# A nanobody against a Muribaculaceae caspase family protein

The starting design was a 113-residue nanobody that sat against loops and a short strand of a caspase family protein from Muribaculaceae, mainly through CDR2. Every structure here, and every gain, loss or tie, was computed rather than measured.

Target sequence: MSDTFALIIGNNSYFEPFNLNNAIFDAQAIKNVFVNLGYDVVEYYDVDIAHIVEVLRVIKEKIKNYKHFILYYAGHGMECRGINYLPAIDCQLQFADEYSLSHQSIGLNEIMKILNENTEM

Starting nanobody: QVQLQESGGGLVQPGGSLRLSCAASGTLVADNPVGWYRQAPGKERELVASINSADVKLYAESVEGRFTISRDNVKNTLYLQMNSLKPEDTAMYYCRDFDNGSWGQGTQVTVSS

The two are predicted to dock like this:
Amino acid sequence: MSDTFALIIGNNSYFEPFNLNNAIFDAQAIKNVFVNLGYDVVEYYDVDIAHIVEVLRVIKEKIKNYKHFILYYAGHGMECRGINYLPAIDCQLQFADEYSLSHQSIGLNEIMKILNENTEM
Amino acid sequence: QVQLQESGGGLVQPGGSLRLSCAASGTLVADNPVGWYRQAPGKERELVASINSADVKLYAESVEGRFTISRDNVKNTLYLQMNSLKPEDTAMYYCRDFDNGSWGQGTQVTVSS
């Protein structure tokens, strides 16, 4: 069992005109590097809104069992009022606002909160 | 009728800066998702940055941290501040209104020593 857990996310299939062509390929390449380094890897591709809670749950559960955590994300990042969001592929990016992003994205603030709680508790 | 007029392109040395402007008429940059695309020779147009009516911004990975999109709703103008320019940024830059699909005529940016 490795000391390091790596979470890999690659998203291509956003709605037009935000679709990407290479994010999943890039994420798979990084996954292979981490596997060759001996890390324990979990990977998600084309994460939709319905699966955000599961992604966050995996982070919370895995971080307890590993000394190091790595997140690799290939996809769109969006910023509003200083907050960064990793939107799900089925978020309506053209018309997104803070409310929709907070419910339809993986928030970087949420990930950092999970990490801080598990390092000091 | 929507019209988009880009300006501010030019020749600049690597590491330099330019500010592009897109003056809009027949549409409001305050109300519609708008953005910047670029097209290098022999390549397809690619999205560089976008901003919507809620000030939600998106940047291509290749320009993140170097470019800043903004708008002036009073002047009905979209901007792209481009810092730390690289030869790879050489392209024709277009603004686009995503709601109606309109394009400007483009402004050339050339980064060369």

Numbering is sequential along each chain and follows no antibody scheme. In CDR2, Val56 nestled among target Met78, Cys80, Asp97 and Leu101, while the Lys57 backbone hydrogen-bonded to that of target Glu79. Binder Leu47, Leu58 and Phe98 gathered around target Phe18, and binder Pro33, Asn52 and Ala54 met the target loop running from Gln94 to Asp97. Each design was made from the best so far, called the parent.

## CDR2 and CDR3 side chains

The p.Val56His variant was predicted to bind far less tightly than the parent. It could not be placed reliably on the target. The larger, more polar imidazole probably fitted poorly into the mostly hydrophobic niche that valine had occupied.

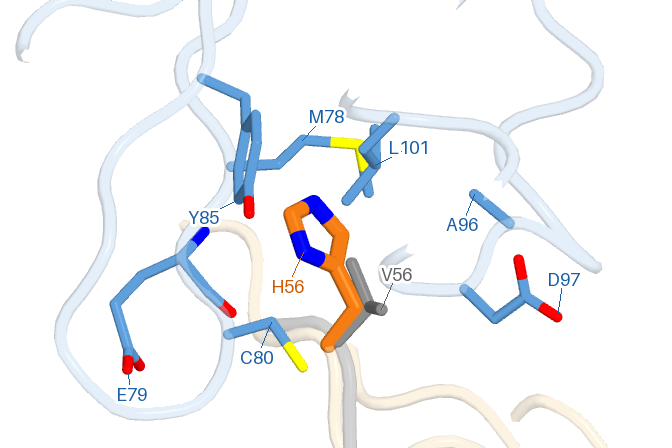
Close-up of p.Val56His laid onto the parent's pose, with the old side chain gray, the new one orange and target residues, including Met78, Cys80 and Leu101, blue. Here and below, any dashes link polar atoms that lie close in one sampled model; the text follows the consensus of the predictions, so the two can differ.

The modelled interface for p.Phe98Glu was worse than the parent's. Phenylalanine had rested against target Pro17, Phe18 and Gln94, whereas glutamate only grazed Gln94. A carboxylate was presumably a poor substitute beside two nonpolar rings.

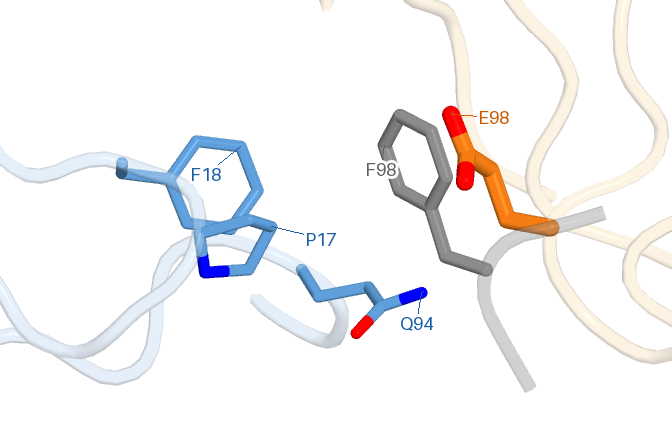
Close-up of p.Phe98Glu with target Pro17, Phe18 and Gln94.

For p.Ala54His/p.Lys57Arg, predicted binding improved, and this design became the parent. His54 lay against target Asp97, as alanine had. Arg57 kept the backbone hydrogen bond to target Glu79 and added a salt bridge to it. That charge pair was a plausible source of the gain, although neither mutation was tried alone.

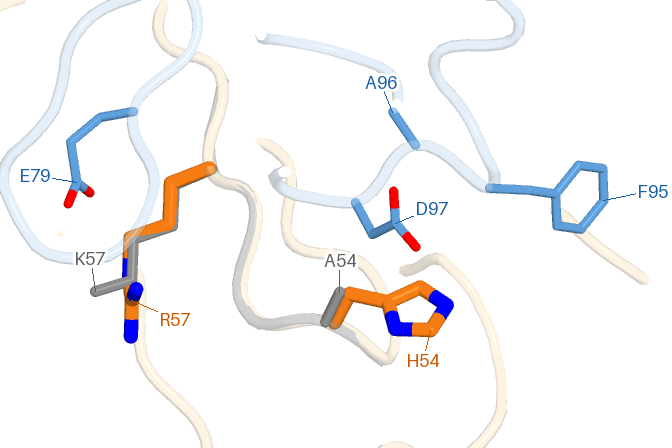
Close-up of p.Ala54His/p.Lys57Arg with target Glu79 and Asp97.

## CDR2 along the target strand and neighbouring loop

With p.Val56Asn/p.Arg57Tyr in place, the nanobody was expected to bind far worse. No dependable pose emerged. A polar amide in valine's niche and the loss of the positive charge facing target Glu79 could each have contributed.

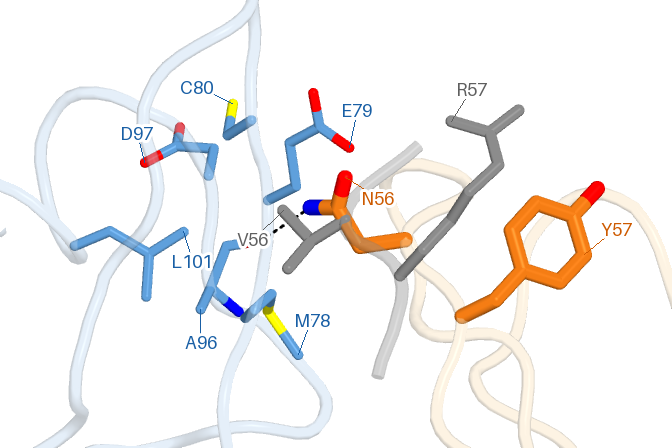
Close-up of p.Val56Asn/p.Arg57Tyr with target Met78, Glu79 and Cys80.

The p.Val56Ile/p.Leu58Tyr design came out far behind the parent in the predictions. Binder Leu58 had touched target Phe18, His76 and Met78, next to valine's niche. Both replacements added bulk, so crowding was possible, but the uncertain pose left the cause unresolved.

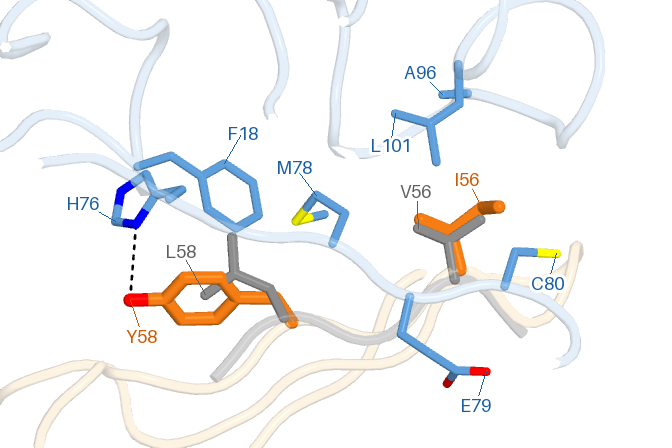
Close-up of p.Val56Ile/p.Leu58Tyr with target Phe18, His76, Met78 and Cys80.

Computed binding after p.Asn52Asp was far weaker. In the parent, Asn52 hydrogen-bonded to the backbone of target Leu93, Gln94 and Ala96; the variant had no trustworthy placement. Aspartate has a similar shape, but its charged side chain cannot donate hydrogen bonds, which probably undid this network.

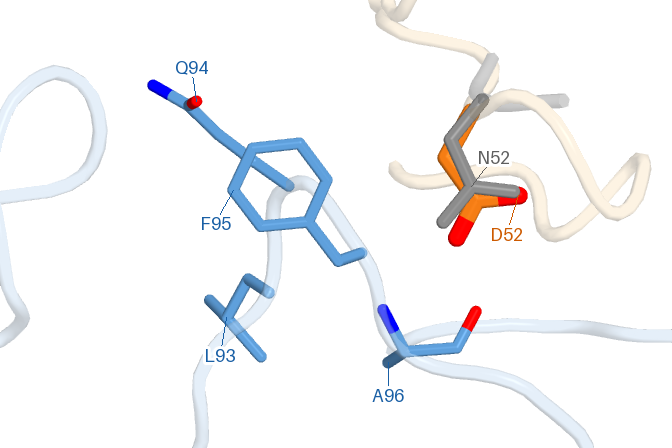
Close-up of p.Asn52Asp laid onto the parent's pose, with target Leu93, Gln94 and Ala96.

The p.His54Leu variant was predicted to hold the target far less tightly. Histidine had leaned on target Asp97, and with leucine the binding geometry became uncertain. A branched hydrocarbon may have made a poor neighbour for that carboxylate, although the smaller alanine had been accommodated.

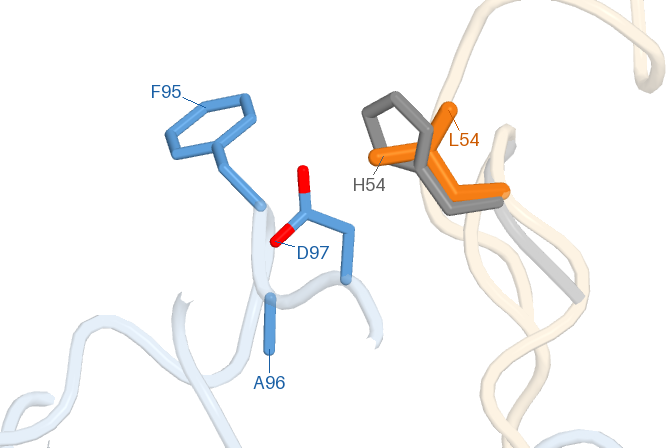
Close-up of p.His54Leu with target Phe95, Ala96 and Asp97.

The computed interface for p.His54Pro was far poorer than the parent's. No convincing complex was found. Besides removing histidine from beside target Asp97, proline restricts the backbone and may have distorted the CDR2 turn.

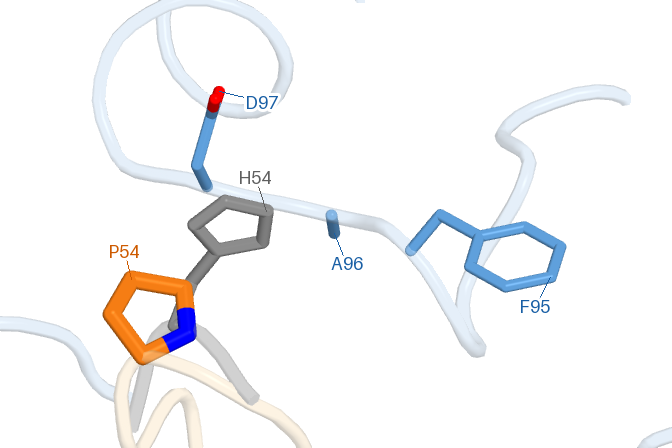
Close-up of p.His54Pro with target Phe95, Ala96 and Asp97.

For p.Arg57Pro, modelled binding was far worse. Its pose was too doubtful to interpret, but chemistry suggested a reason: proline lacks both a positive charge and a backbone NH, threatening both of arginine's links to target Glu79.

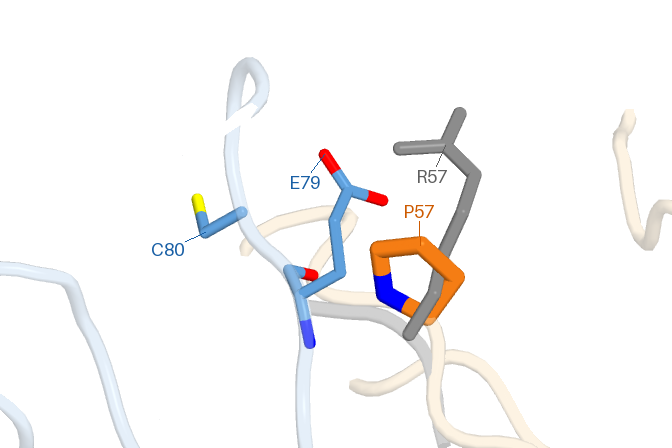
Close-up of p.Arg57Pro laid onto the parent's pose, with target Glu79 and Cys80.

## Around target Phe18 and His76

With p.Ser50Thr/p.Leu58Tyr in place, the nanobody was expected to bind about as well as the parent, which was retained. Thr50 pressed against target Phe18, which serine had only brushed. Tyr58 kept leucine's contacts and added a hydrogen bond to target His76, while binder Phe98 traded target Phe18 for Gln94. Tyrosine could therefore fit here, hinting that Ile56 had contributed to the earlier pair's decline.

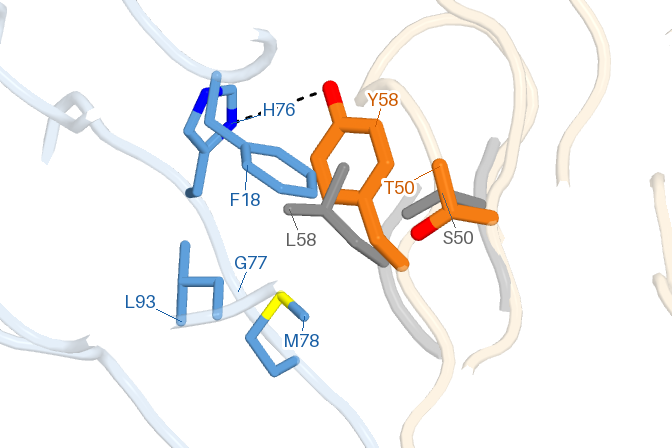
Close-up of p.Ser50Thr/p.Leu58Tyr with target Phe18, His76 and Met78.

The p.Tyr59Ala design came out ahead in the predictions and became the parent. Both tyrosine and alanine merely skimmed target Gly77, though binder Phe98 gained contact with target Gln94. The local contacts did not explain the improvement.

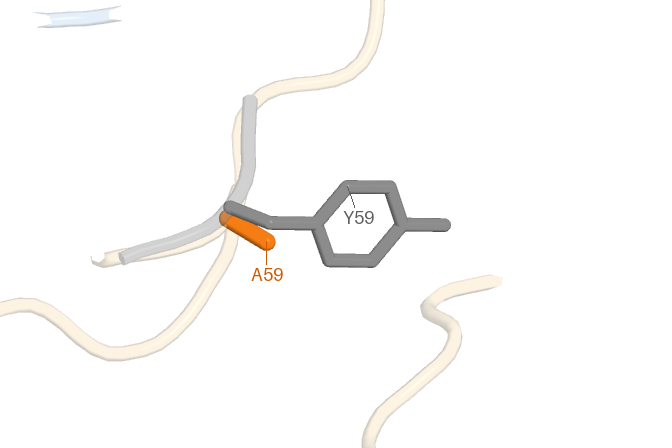
Close-up of p.Tyr59Ala, with no target residue near enough to be drawn.

Predicted binding after p.Pro33Leu was stronger, and the mutation was carried forward. In CDR1, proline had touched target Gln94 and Phe95; leucine kept Gln94 and exchanged Phe95 for Pro17 and Phe18. Its longer nonpolar side chain plausibly suited those rings. CDR3 contacts changed too: Asp99 gained a hydrogen bond to target Gln94, while Phe98 lost target Phe18 and Gln94.

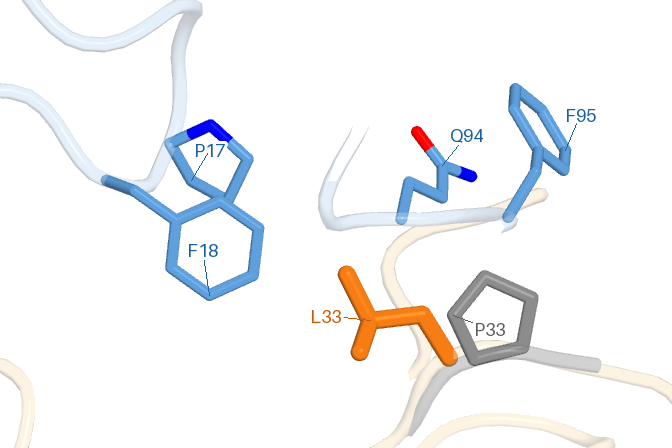
Close-up of p.Pro33Leu with target Pro17, Phe18, Gln94 and Phe95.

## CDR2 facing target Glu79, Arg81 and Phe18

The p.Asp55Glu/p.Leu58His variant was predicted to bind about as tightly as the parent and was not kept. Glu55 lost aspartate's salt bridge to target Arg81. His58 preserved leucine's contacts and hydrogen-bonded to target His76, and binder Asn52 gained packing against target Gln94. Gains and losses may have cancelled.

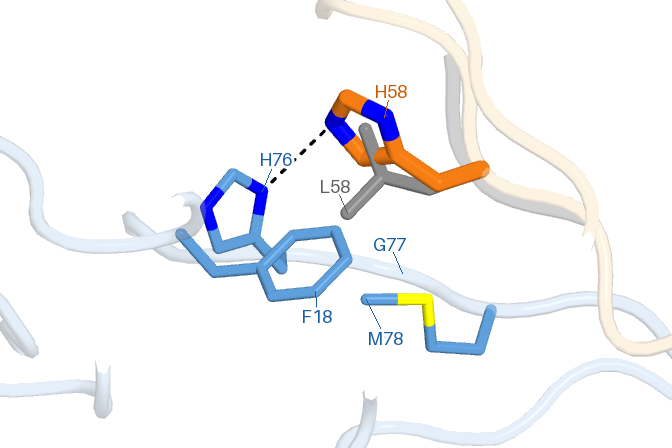
Close-up of p.Leu58His with target Phe18, His76 and Met78.

The modelled interface for p.Val56Met/p.Arg57Asn was far worse than the parent's. Met56 reached target Glu98 in place of Leu101. Asn57 lost both links to target Glu79 and only grazed Met78, and binder Asp55 lost its bridge to target Arg81. The pair seemed to loosen CDR2's hold along the strand.

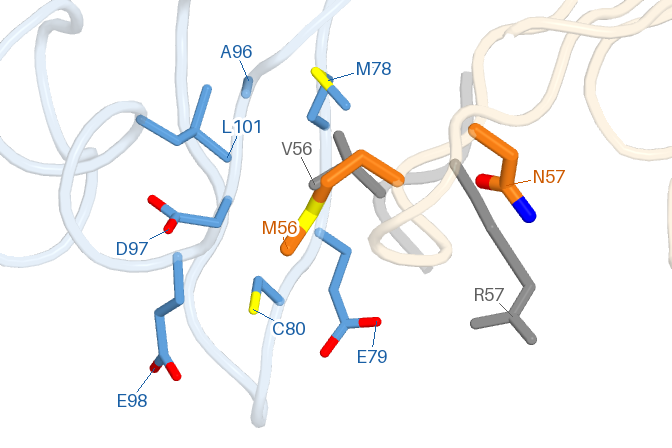
Close-up of p.Val56Met/p.Arg57Asn with target Met78, Glu79, Glu98 and Leu101.

For p.Val56Ile/p.Arg57Lys, computed binding was worse. Isoleucine kept valine's partners and lysine kept the backbone hydrogen bond, but the salt bridges to target Glu79 and Arg81 both disappeared. Those losses plausibly explained why two conservative mutations together were costly.

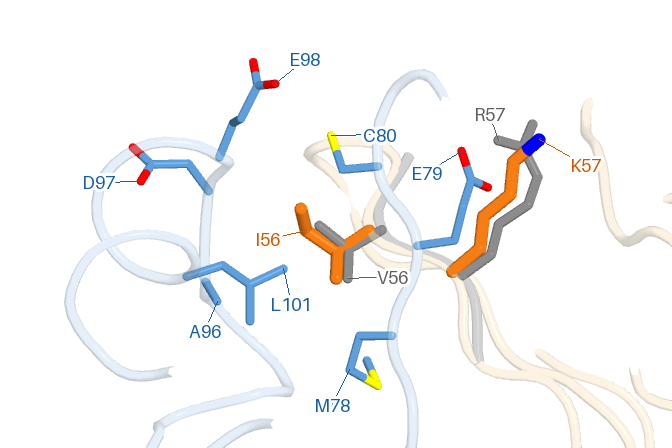
Close-up of p.Val56Ile/p.Arg57Lys with target Met78, Glu79, Cys80 and Leu101.

The p.Arg57Glu design fell behind the parent in the predictions. The backbone hydrogen bond to target Glu79 survived, but the salt bridge gave way to two neighbouring negative charges. This single mutation supported the inference that arginine's side chain mattered in its own right.

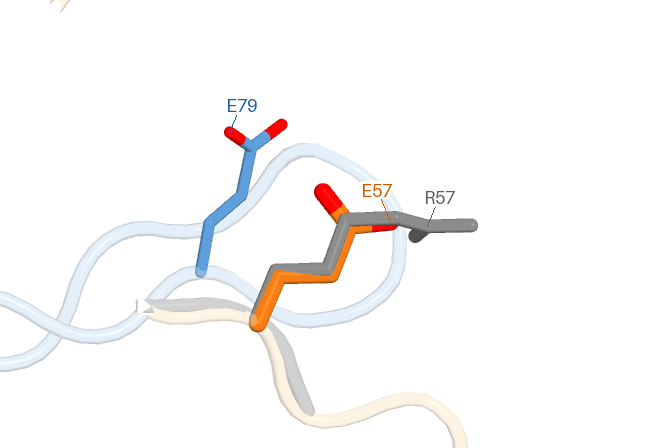
Close-up of p.Arg57Glu with target Glu79.

Predicted binding after p.Ser50Glu was far weaker. Serine had lightly touched target Phe18, and glutamate made only glancing contact with it and Pro17. Meanwhile, binder Leu47 lost target Phe18, and binder Asp55 lost its bridge to target Arg81. A longer, charged side chain beside this nonpolar patch may have unsettled the wider interface.

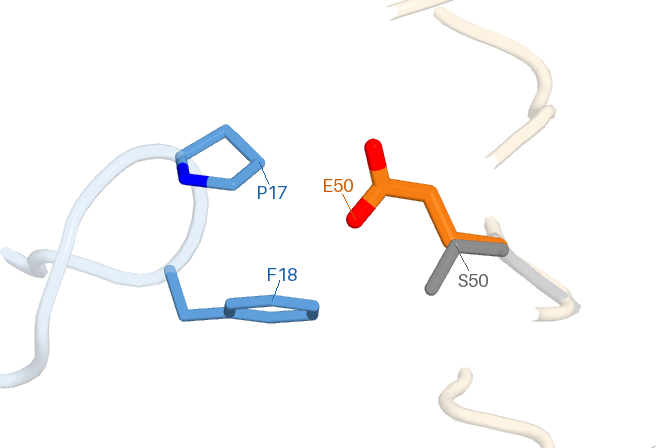
Close-up of p.Ser50Glu with target Pro17 and Phe18.

## The whole interface

The best design carried p.Pro33Leu/p.Ala54His/p.Lys57Arg/p.Tyr59Ala. It was predicted to bind far better than the starting nanobody, with a confidently modelled interface.

Final nanobody: QVQLQESGGGLVQPGGSLRLSCAASGTLVADNLVGWYRQAPGKERELVASINSHDVRLAAESVEGRFTISRDNVKNTLYLQMNSLKPEDTAMYYCRDFDNGSWGQGTQVTVSS

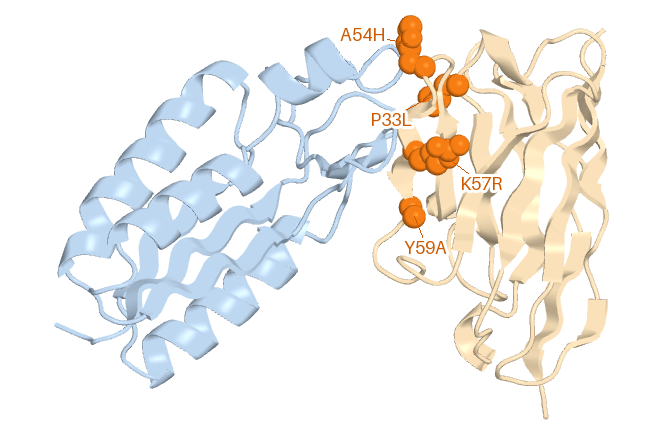
The final complex, with the target pale blue, the binder pale orange and side chains that differ from the start as orange spheres.

The predictions favored an interface carried by CDR2: an amide at Asn52 for the target's loop backbone, compact nonpolar Val56 beside target Met78 and Cys80, and Arg57 meeting target Glu79 through both backbone and charge. They preferred histidine to leucine or proline at binder position 54. Binder Asp55 paired with target Arg81, though one design lost that bridge without a net penalty.

Around target Pro17 and Phe18, they favored nonpolar side chains, supplied by binder Leu33, Leu47, Leu58 and Phe98. Position 58 also accepted tyrosine or histidine in some combinations, and alanine was preferred to tyrosine at 59 for unclear reasons. The predictions argued against acidic residues at binder positions 50, 52, 57 and 98, proline at 54 or 57, and larger or polar replacements for Val56, although most of those replacements came with a second mutation.